The binder, a nanobody, covered a surface of the curli assembly protein CsgC from Bacteroidia that was formed mainly by strands and their adjoining loops, with charged side chains lying among aromatic and aliphatic ones. All structures and binding outcomes here were computed, and none came from an assay.

Target sequence: MISKLIIFSSLYFCFNVLNIEKQLPVKVWIDIEGELPNLSLKAMLLNNGDKDLSLSYVLKITKKGRLGESNSLQKGAFIAAQNKITSLSESRMNLRKGDKLIARLLVYHDKIIVAQDSVVFHGDNY

Starting nanobody: QVQLQESGGGLVQPGGSLRLSCAASGTITDINRMGWYRQAPGKERELVASIILGDFKDYAESVEGRFTISRDNVKNTLYLQMNSLKPEDTAMYYCRDGRSNSWGQGTQVTVSS

A model of the two together, with the target as the first chain:
């Protein structure tokens, strides 16, 4: 009896780990506006569902250039209204030619990732 | 990477119309902000129109009401319908993907009598 229960619990645990990202009808993306050197990076979410959601986000932005790299981290809690787009943040930044920008957006419901996006933006080549 | 190719430019009289096309690689989706830019000789490149999510559109004041940006996500093609063309619209027109900062080679539009 005990050994059968242990096997069932292990299988259940493995199944839940494999399916952690398929729970909510939300879409997220990173929207980049502007031209070098002046960019606006916006973290965006669409709630395509029929109820408001209490969510949180993390946005990490890494700028890599010739003289090294810089990082920024933004996070917050928000309400995603049903059938609406929510602007989570806007970041203005300067990017030189030859630099690159790496951004990763994670959105959580009850500490579980429900949506994410990442982008690599390359500055112009000489 | 992303590849973009413009077509549809040409010579037209004032008051005429042209439709520009931009064929895009299959990695571009509705979350890519796509745009048309133009550069006249001796001038800085400027944004003409942009679109995201199929129907969120922005226009330069100089072209609003005359130009229409659109995209066909099935064909992965961006369009610029240009009506009531003026000599001031003469420029090289470029397609751009804002997420990757990729540009096409451009197509020439010339408006003269």
């Amino acid at each position: 009896m005990i050994s059968k229960l242990i096997i069932f619990s292990s299988l259940y645990f493995c199944f839940n780990v494999l399916n952690i990202e398929k729970q909510l009808p939300v879409k997220v993306w990173i929207d980049i506006e502007g031209e070098l050197p002046n960019l606006s990076l916006k973290a965006m979410l669409l709630n395509n569902g029929d109820k408001d959601l209490s969510l949180s986000y993390v946005l990490k932005i890494t700028k890599k250039g010739r003289l090294g790299e810089s990082n920024s981290l933004q996070k917050g809690a928000f309400i995603a209204a049903q059938n609406k787009i929510t602007s989570l943040s806007e970041s203005r930044m300067n990017l030189r030619k030859g630099d690159k920008l790496i951004a990763r957006l994670l959105v959580y419901h009850d500490k579980i990732i429900v949506a994410q996006d990442s982008v690599v933006f390359h500055g112009d080549n000489y | 990477q992303v590849q973009l190719q413009e077509s549809g430019g040409g010579l037209v009289q004032p008051g005429g119309s042209l439709r520009l096309s931009c064929a895009a690689s299959g990695t571009i989706t509705d979350i890519n902000r796509m745009g048309w830019y133009r550069q006249a000789p001796g001038k800085e490149r400027e944004l003409v129109a942009s679109i995201i999510l199929g129907d969120f559109k922005d226009y330069a004041e100089s072209v609003e009401g005359r130009f229409t940006i659109s995209r066909d996500n099935v064909k992965n093609t961006l369009y610029l319908q240009m009506n009531s063309l003026k000599p001031e619209d003469t420029a090289m027109y470029y397609c751009r993907d804002g997420r990757s900062n990729s540009w096409g080679q451009g197509t020439q539009v010339t408006v003269s009598s």

Numbering ran sequentially along each chain, not by an antibody scheme. In the starting model, CDR1 lay against the target's Lys27, Trp29, Asp31 and Glu33, and CDR2 against its Trp29, Asp31 and Ile85. CDR3 reached the target's stretch from Asp117 to His122, and the framework met its Glu35. Each mutant was built on and compared with the parent sequence, meaning the best design up to that point.

Modeling suggested that, with threonine in place of Lys57, the binder retained about the same affinity. Neither side chain made a lasting contact with the target from this CDR2 position, so removing the charge apparently cost little. The parent sequence was kept.

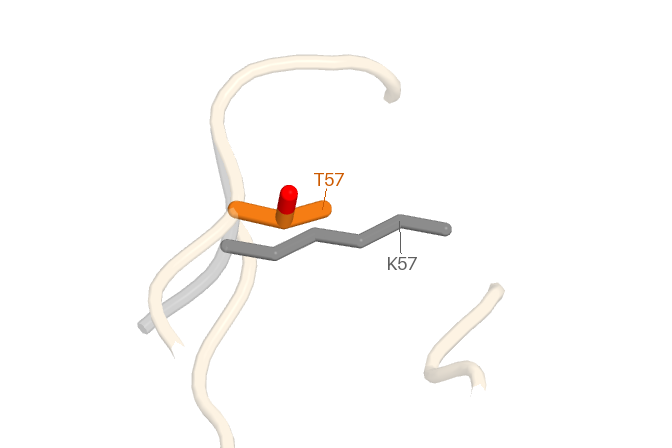
Threonine in place of Lys57, with the old side chain gray and the new one orange; target residues, blue in these close-ups, are too distant to appear here. These views use one predicted model apiece and draw its polar contacts as dashes; the text goes by what most predictions agree on, which may be fewer bonds.

Glutamine in place of Arg33, phenylalanine in place of Leu53 and asparagine in place of Arg99 together seemed highly unfavorable to predicted binding. No reliable pose emerged. Arg33 had formed salt bridges with the target's Asp31 and Glu33, Arg99 had paired with its Asp117, and Leu53 had rested on its Trp29. Losing positive charge against an acidic surface was a plausible cause, though the replacements could not be separated.

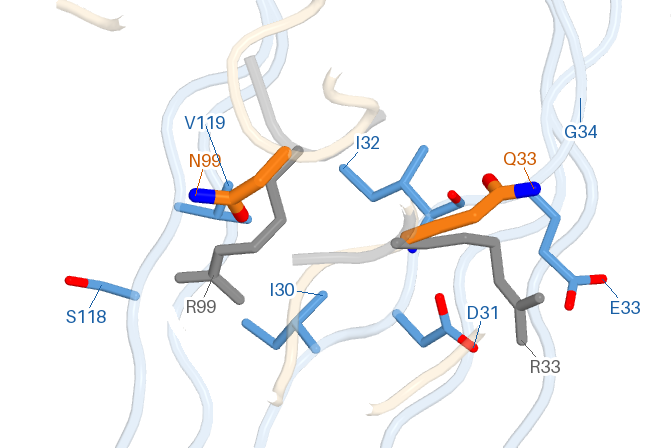
Asparagine in place of Arg99 and glutamine in place of Arg33, overlaid on the parent pose near target Ile30, Asp31, Glu33 and Ser118.

Phenylalanine in place of Ile52 plus histidine in place of Gly98, versus the parent sequence: far weaker predicted binding. Ile52 had packed against the target's Asp31, while Gly98 had only grazed its Ile32 and Phe121. The mutant could not be placed with confidence, leaving it unclear which larger side chain was poorly accommodated.

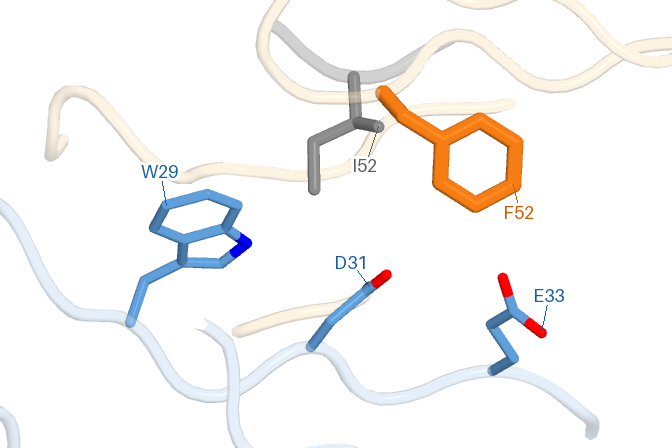
Phenylalanine in place of Ile52, overlaid on the parent pose beside target Trp29, Asp31 and Glu33.

In simulations of the complex, the mutant with valine in place of Leu53 was predicted to bind less favorably than the parent sequence. The shorter side chain met the target's Lys27 instead of Trp29, and the binder shifted. Its Asp30 lost the salt bridge to Lys27, and its Ile31 left Trp29. Leucine's extra reach may have helped hold the original arrangement.

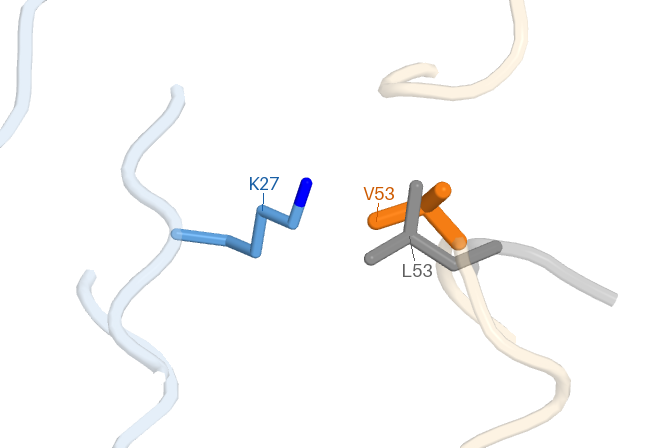
Valine in place of Leu53 beside target Lys27, with the parent overlaid on the new pose.

Asparagine in place of Ile31, threonine in place of Arg33 and tyrosine in place of Phe56 jointly seemed to hurt predicted binding badly. Ile31 had lain on the target's Trp29, whereas asparagine only brushed its Asp117. Thr33 hydrogen-bonded to Trp29 but could not supply arginine's salt bridges. Tyr56 kept the contact with target Ile85 and added Leu46, in a shifted pose that appeared to trade charge pairing for less useful contacts.

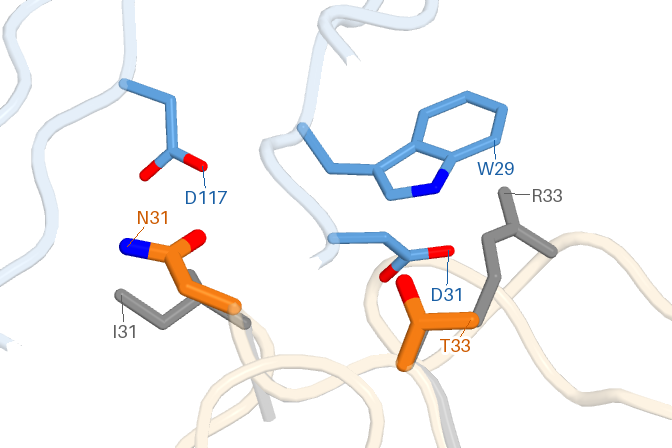
Threonine in place of Arg33 and asparagine in place of Ile31 near target Trp29, Asp31 and Asp117, with the parent overlaid on the new pose.

Bearing serine in place of Arg96 and glycine in place of Asn101, the binder was predicted to bind much less strongly. Arg96 had hydrogen-bonded to the backbone of target Gly34. Asn101 had done likewise with target His122 while lying against Phe121. The shortened residues probably could not span those gaps, and no dependable pose was found.

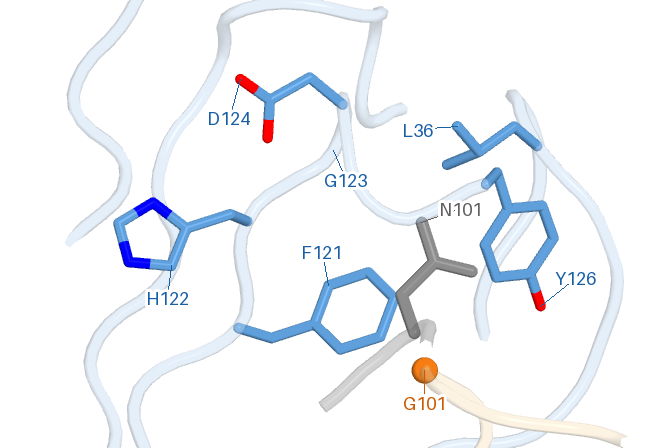
Glycine in place of Asn101 near target Phe121, His122, Gly123 and Asp124.

Modeling suggested that, with glutamate in place of Arg33, proline in place of Phe56 and leucine in place of Arg99, the binder lost a great deal of affinity. Its position became uncertain. Glutamate would have faced the target's acidic Asp31 and Glu33, leucine could not pair with its Asp117, and proline removed the ring on its Ile85 while constraining CDR2. Any of these could have contributed.

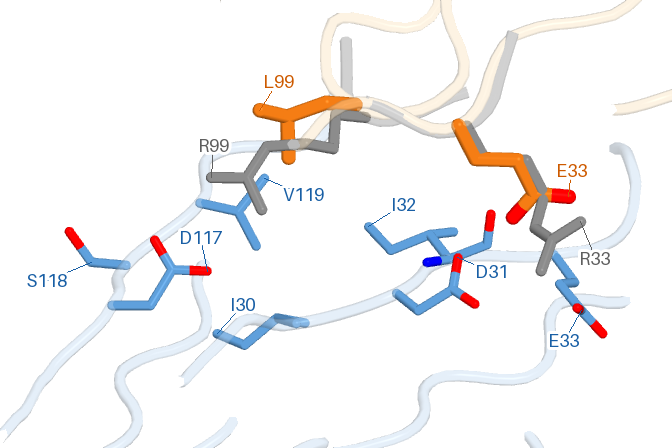
Leucine in place of Arg99 and glutamate in place of Arg33, overlaid on the parent pose near target Asp31, Glu33, Asp117 and Val119.

Tyrosine in place of Arg99 appeared strongly unfavorable to computed binding. This replacement alone left no convincing pose. Arginine had paired with the target's Asp117, hydrogen-bonded to the backbone of its Ile30 and Ser118, and lain along its Val119. Tyrosine offered bulk, but presumably could not stand in for a flexible chain ending in a charged group rich in hydrogen-bond donors.

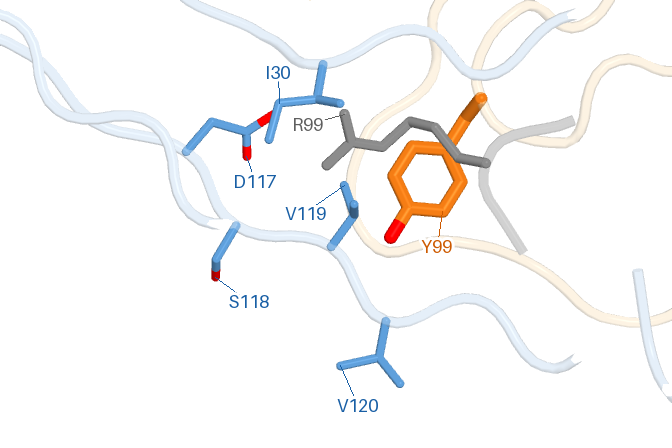
Tyrosine in place of Arg99 among target Ile30, Asp117, Ser118 and Val119.

Threonine in place of Ile31, valine in place of Ile52 and tyrosine in place of Gly98, versus the parent sequence: stronger predicted binding. Thr31 touched the target's Lys27 as well as Trp29, and Val52 met Trp29 where isoleucine had met Asp31. Tyr98 laid a ring against target Ile32 and Glu33, where glycine had offered almost nothing. The binder's Leu53 also reached target Ile85, although Arg99 lost its bond to target Ile30. The added packing may have explained the gain, and all three replacements entered the parent sequence.

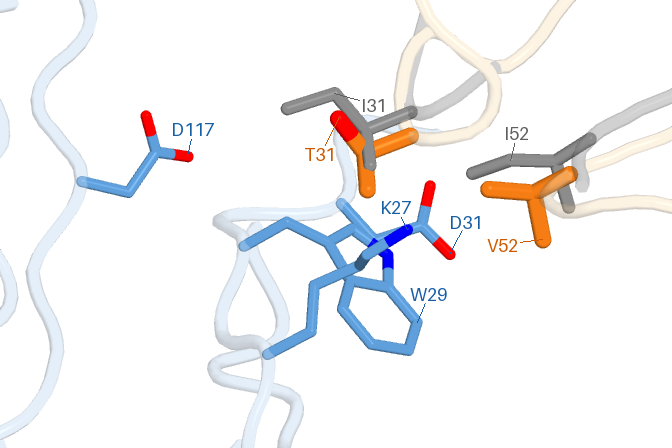
Threonine in place of Ile31 and valine in place of Ile52 near target Lys27, Trp29 and Asp31.

In simulations, the mutant with glutamate in place of Leu53 was predicted to bind far less favorably than the parent sequence. Leucine had sat against the target's Trp29 and Ile85. A carboxylate there would probably have shed water with little compensation, and the model found no settled pose.

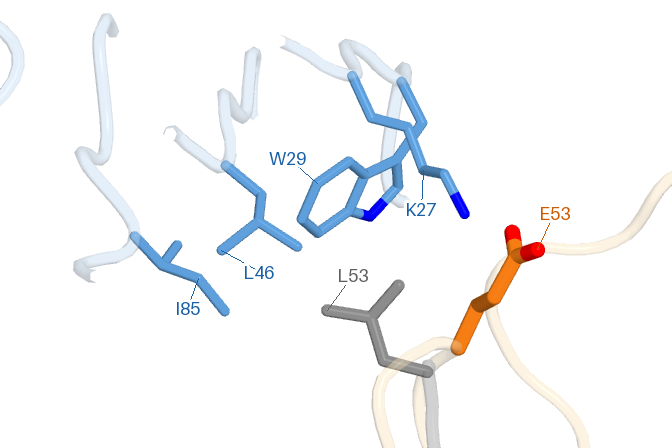
Glutamate in place of Leu53, overlaid on the parent pose near target Lys27, Trp29, Leu46 and Ile85.

Threonine in place of Lys57 with glycine in place of Tyr98 seemed to hurt predicted binding. Position 57 again stayed clear of the target. Glycine made a backbone hydrogen bond with target Ile32, but the ring's packing was gone, the pose moved, and the binder's Arg33 lost its salt bridge to target Glu33. Since Thr57 had been neutral earlier, the missing tyrosine was the likelier cause.

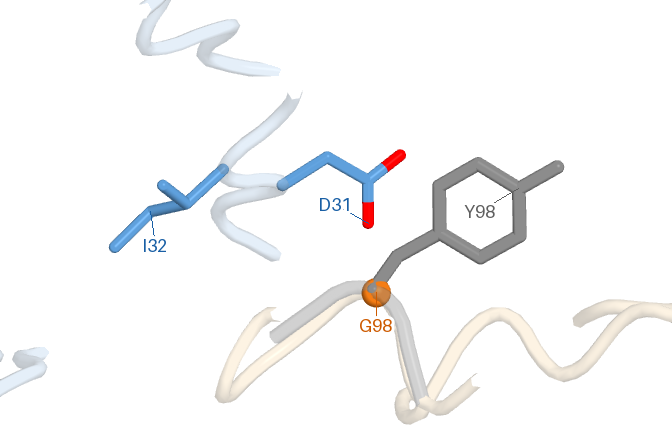
Glycine in place of Tyr98 near target Asp31 and Ile32, with the parent overlaid on the new pose.

Bearing tyrosine in place of Leu53, the binder was expected to bind much less strongly. The ring lay on the target's Lys27 and Trp29 and hydrogen-bonded to its Val28 backbone, but gave up leucine's contact with Ile85. The binder shifted, bringing its Phe56 onto target Leu46 while its Asp30 and Thr31 lost their hold on Lys27. In this setting, the ring seemed to fit only at the expense of CDR1.

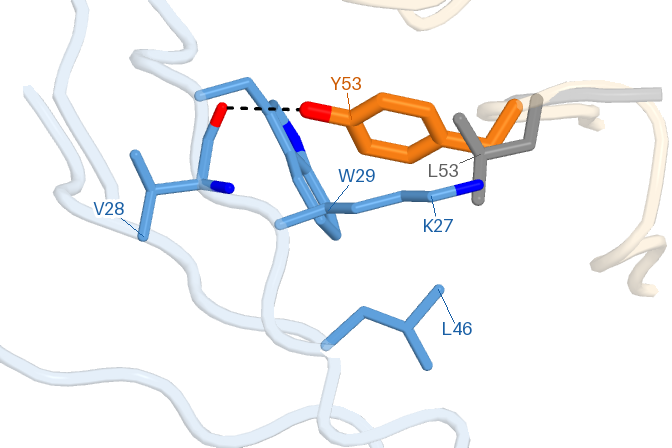
Tyrosine in place of Leu53 near target Lys27, Val28, Trp29 and Leu46, with the parent overlaid on the new pose.

Modeling suggested that, with aspartate in place of Phe56, the binder gained affinity. Phenylalanine had touched the target's Ile85, whereas aspartate had no persistent partner. Elsewhere, the binder's Asn101 regained its bond to the backbone of target His122, and its Trp103 met target Asn125. The local contacts did not explain the gain. Asp56 was carried forward.

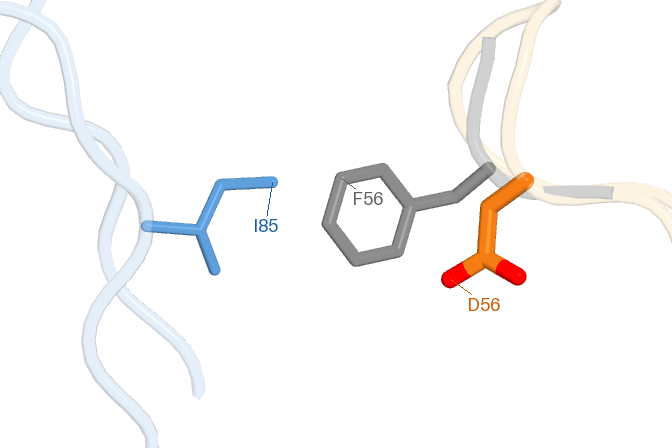
Aspartate in place of Phe56 near target Ile85.

Threonine in place of Arg96, methionine in place of Arg99 and threonine in place of Asn101 together appeared very unfavorable to modeled binding. No trustworthy pose remained. The original CDR3 side chains had bonded to the target's backbone at Gly34, Ser118 and His122, respectively. Threonines probably lacked the reach, and methionine, though long, had no charge for target Asp117.

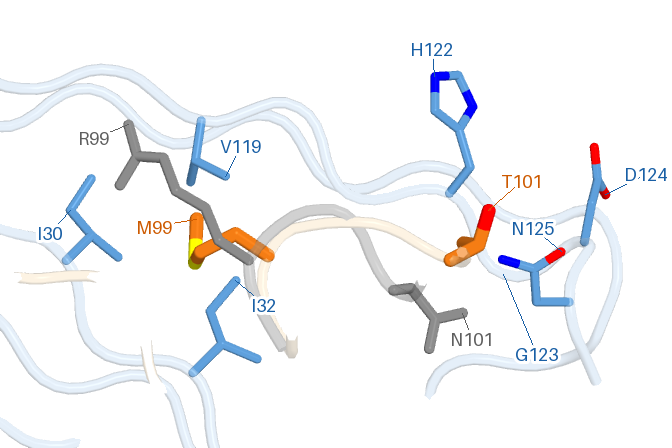
Methionine in place of Arg99 and threonine in place of Asn101, overlaid on the parent pose near target Val119, His122 and Asp124.

Alanine in place of Thr31 plus isoleucine in place of Arg99, versus the parent sequence: far weaker predicted binding. Alanine offered less surface to the target's Lys27 and Trp29, and isoleucine could not bond to its Asp117 or Ser118. The pose was unresolved, as with every earlier loss of Arg99, so alanine's share was unknown.

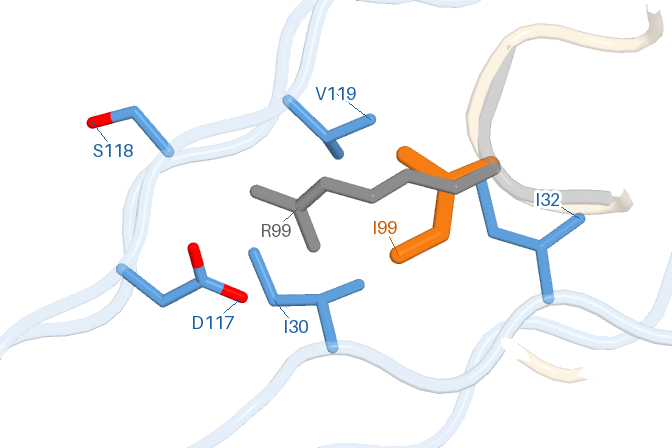
Isoleucine in place of Arg99, overlaid on the parent pose near target Asp117, Ser118 and Val119.

In simulations, the mutant with glutamine in place of Arg33 and leucine in place of Tyr98 was predicted to bind far less favorably than the parent sequence. Both original residues had contacted the target's Glu33, with arginine also pairing with Asp31 and tyrosine covering Ile32. Removing charge and ring together may have undone this patch, and no firm placement emerged.

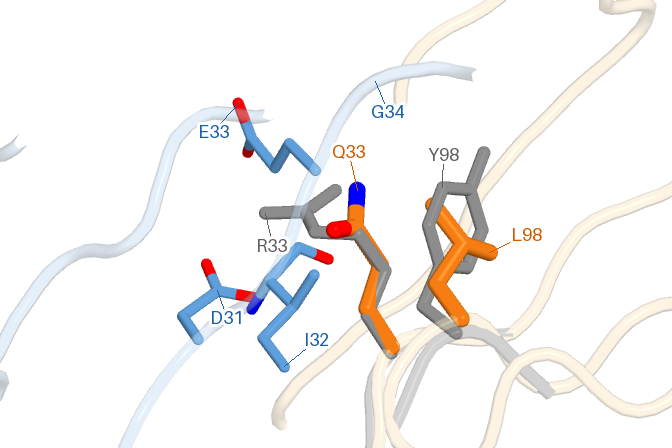
Glutamine in place of Arg33 and leucine in place of Tyr98, overlaid on the parent pose near target Asp31, Ile32 and Glu33.

Asparagine in place of Thr31 seemed to hurt predicted binding. It touched the target's Lys27 and Trp29 just as threonine had, while the binder's Arg99 regained its bond to target Ile30 and its Trp103 left target Asn125. These contacts gave no clear explanation, though a branched, partly nonpolar side chain may have suited the tryptophan better than an amide.

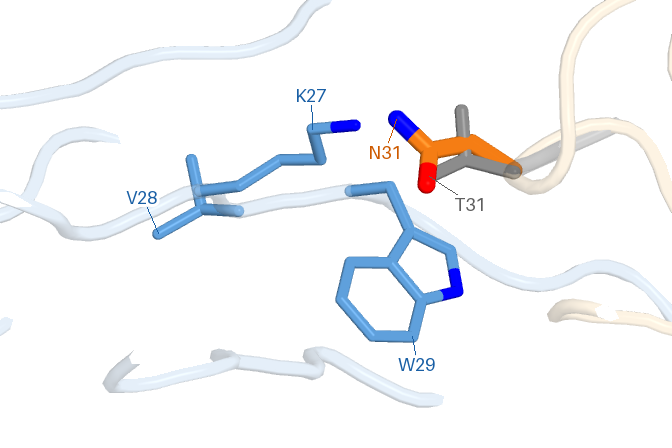
Asparagine in place of Thr31 beside target Lys27, Val28 and Trp29.

Bearing leucine in place of Met34 and tyrosine in place of Leu53, the binder was predicted to bind more strongly. Position 34 in CDR1 had no stable target contact before or after. Tyr53 kept leucine's contacts with target Trp29 and Ile85 and extended to Lys27 and Leu46. The binder's Asn101 gained a hydrogen bond to target Asp124, while its Trp103 left Asn125. The same tyrosine had fared badly alongside Phe56 and Met34, so Asp56 may have made room for it, or Leu34 may have adjusted the loops from within. Both replacements were kept.

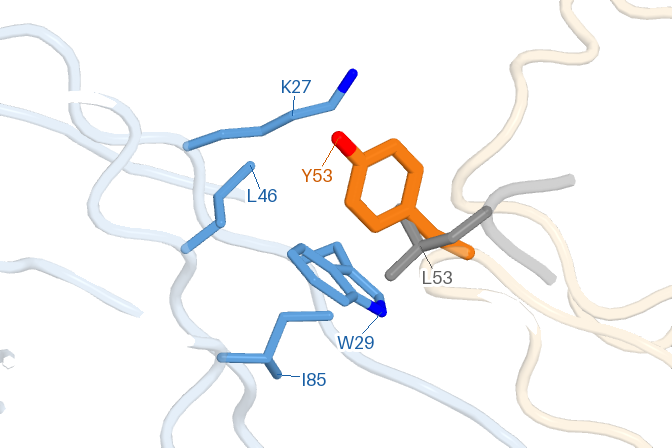
Tyrosine in place of Leu53 against target Lys27, Trp29, Leu46 and Ile85.

This mutant was the best design overall, with a confidently modeled interface and far better predicted binding than the start. It carried Thr31, Leu34, Val52, Tyr53, Asp56 and Tyr98.

Final nanobody: QVQLQESGGGLVQPGGSLRLSCAASGTITDTNRLGWYRQAPGKERELVASIVYGDDKDYAESVEGRFTISRDNVKNTLYLQMNSLKPEDTAMYYCRDYRSNSWGQGTQVTVSS

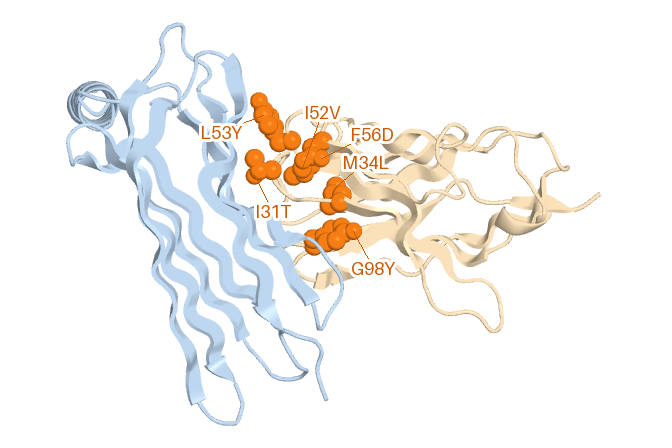
The final complex, with the target pale blue, the binder pale orange and side chains that differ from the start shown as orange spheres.

The predictions favored a binder that met this target's acidic residues with arginines. The clearest case was Arg99, which paired with target Asp117 and bonded to the nearby backbone. Arg33, facing target Asp31 and Glu33, and the backbone-binding Arg96 and Asn101 also appeared worth preserving, although they were only replaced in combinations. The binder's Asp30 supplied the opposite charge for target Lys27.

Around these polar contacts, the models preferred fitted packing: threonine at binder position 31 against target Trp29, a compact valine at 52, and tyrosine at 98 over target Ile32 and Glu33. Position 53 favored leucine or, with Asp56 and Leu34 present, a tyrosine spanning target Lys27, Trp29, Leu46 and Ile85. Position 56 did not need a ring, and position 57 tolerated threonine. The predictions argued against removing the interface arginines, putting valine or an acid at 53, using asparagine at 31, and adding bulk that displaced CDR1 from the target's Lys27 and Trp29.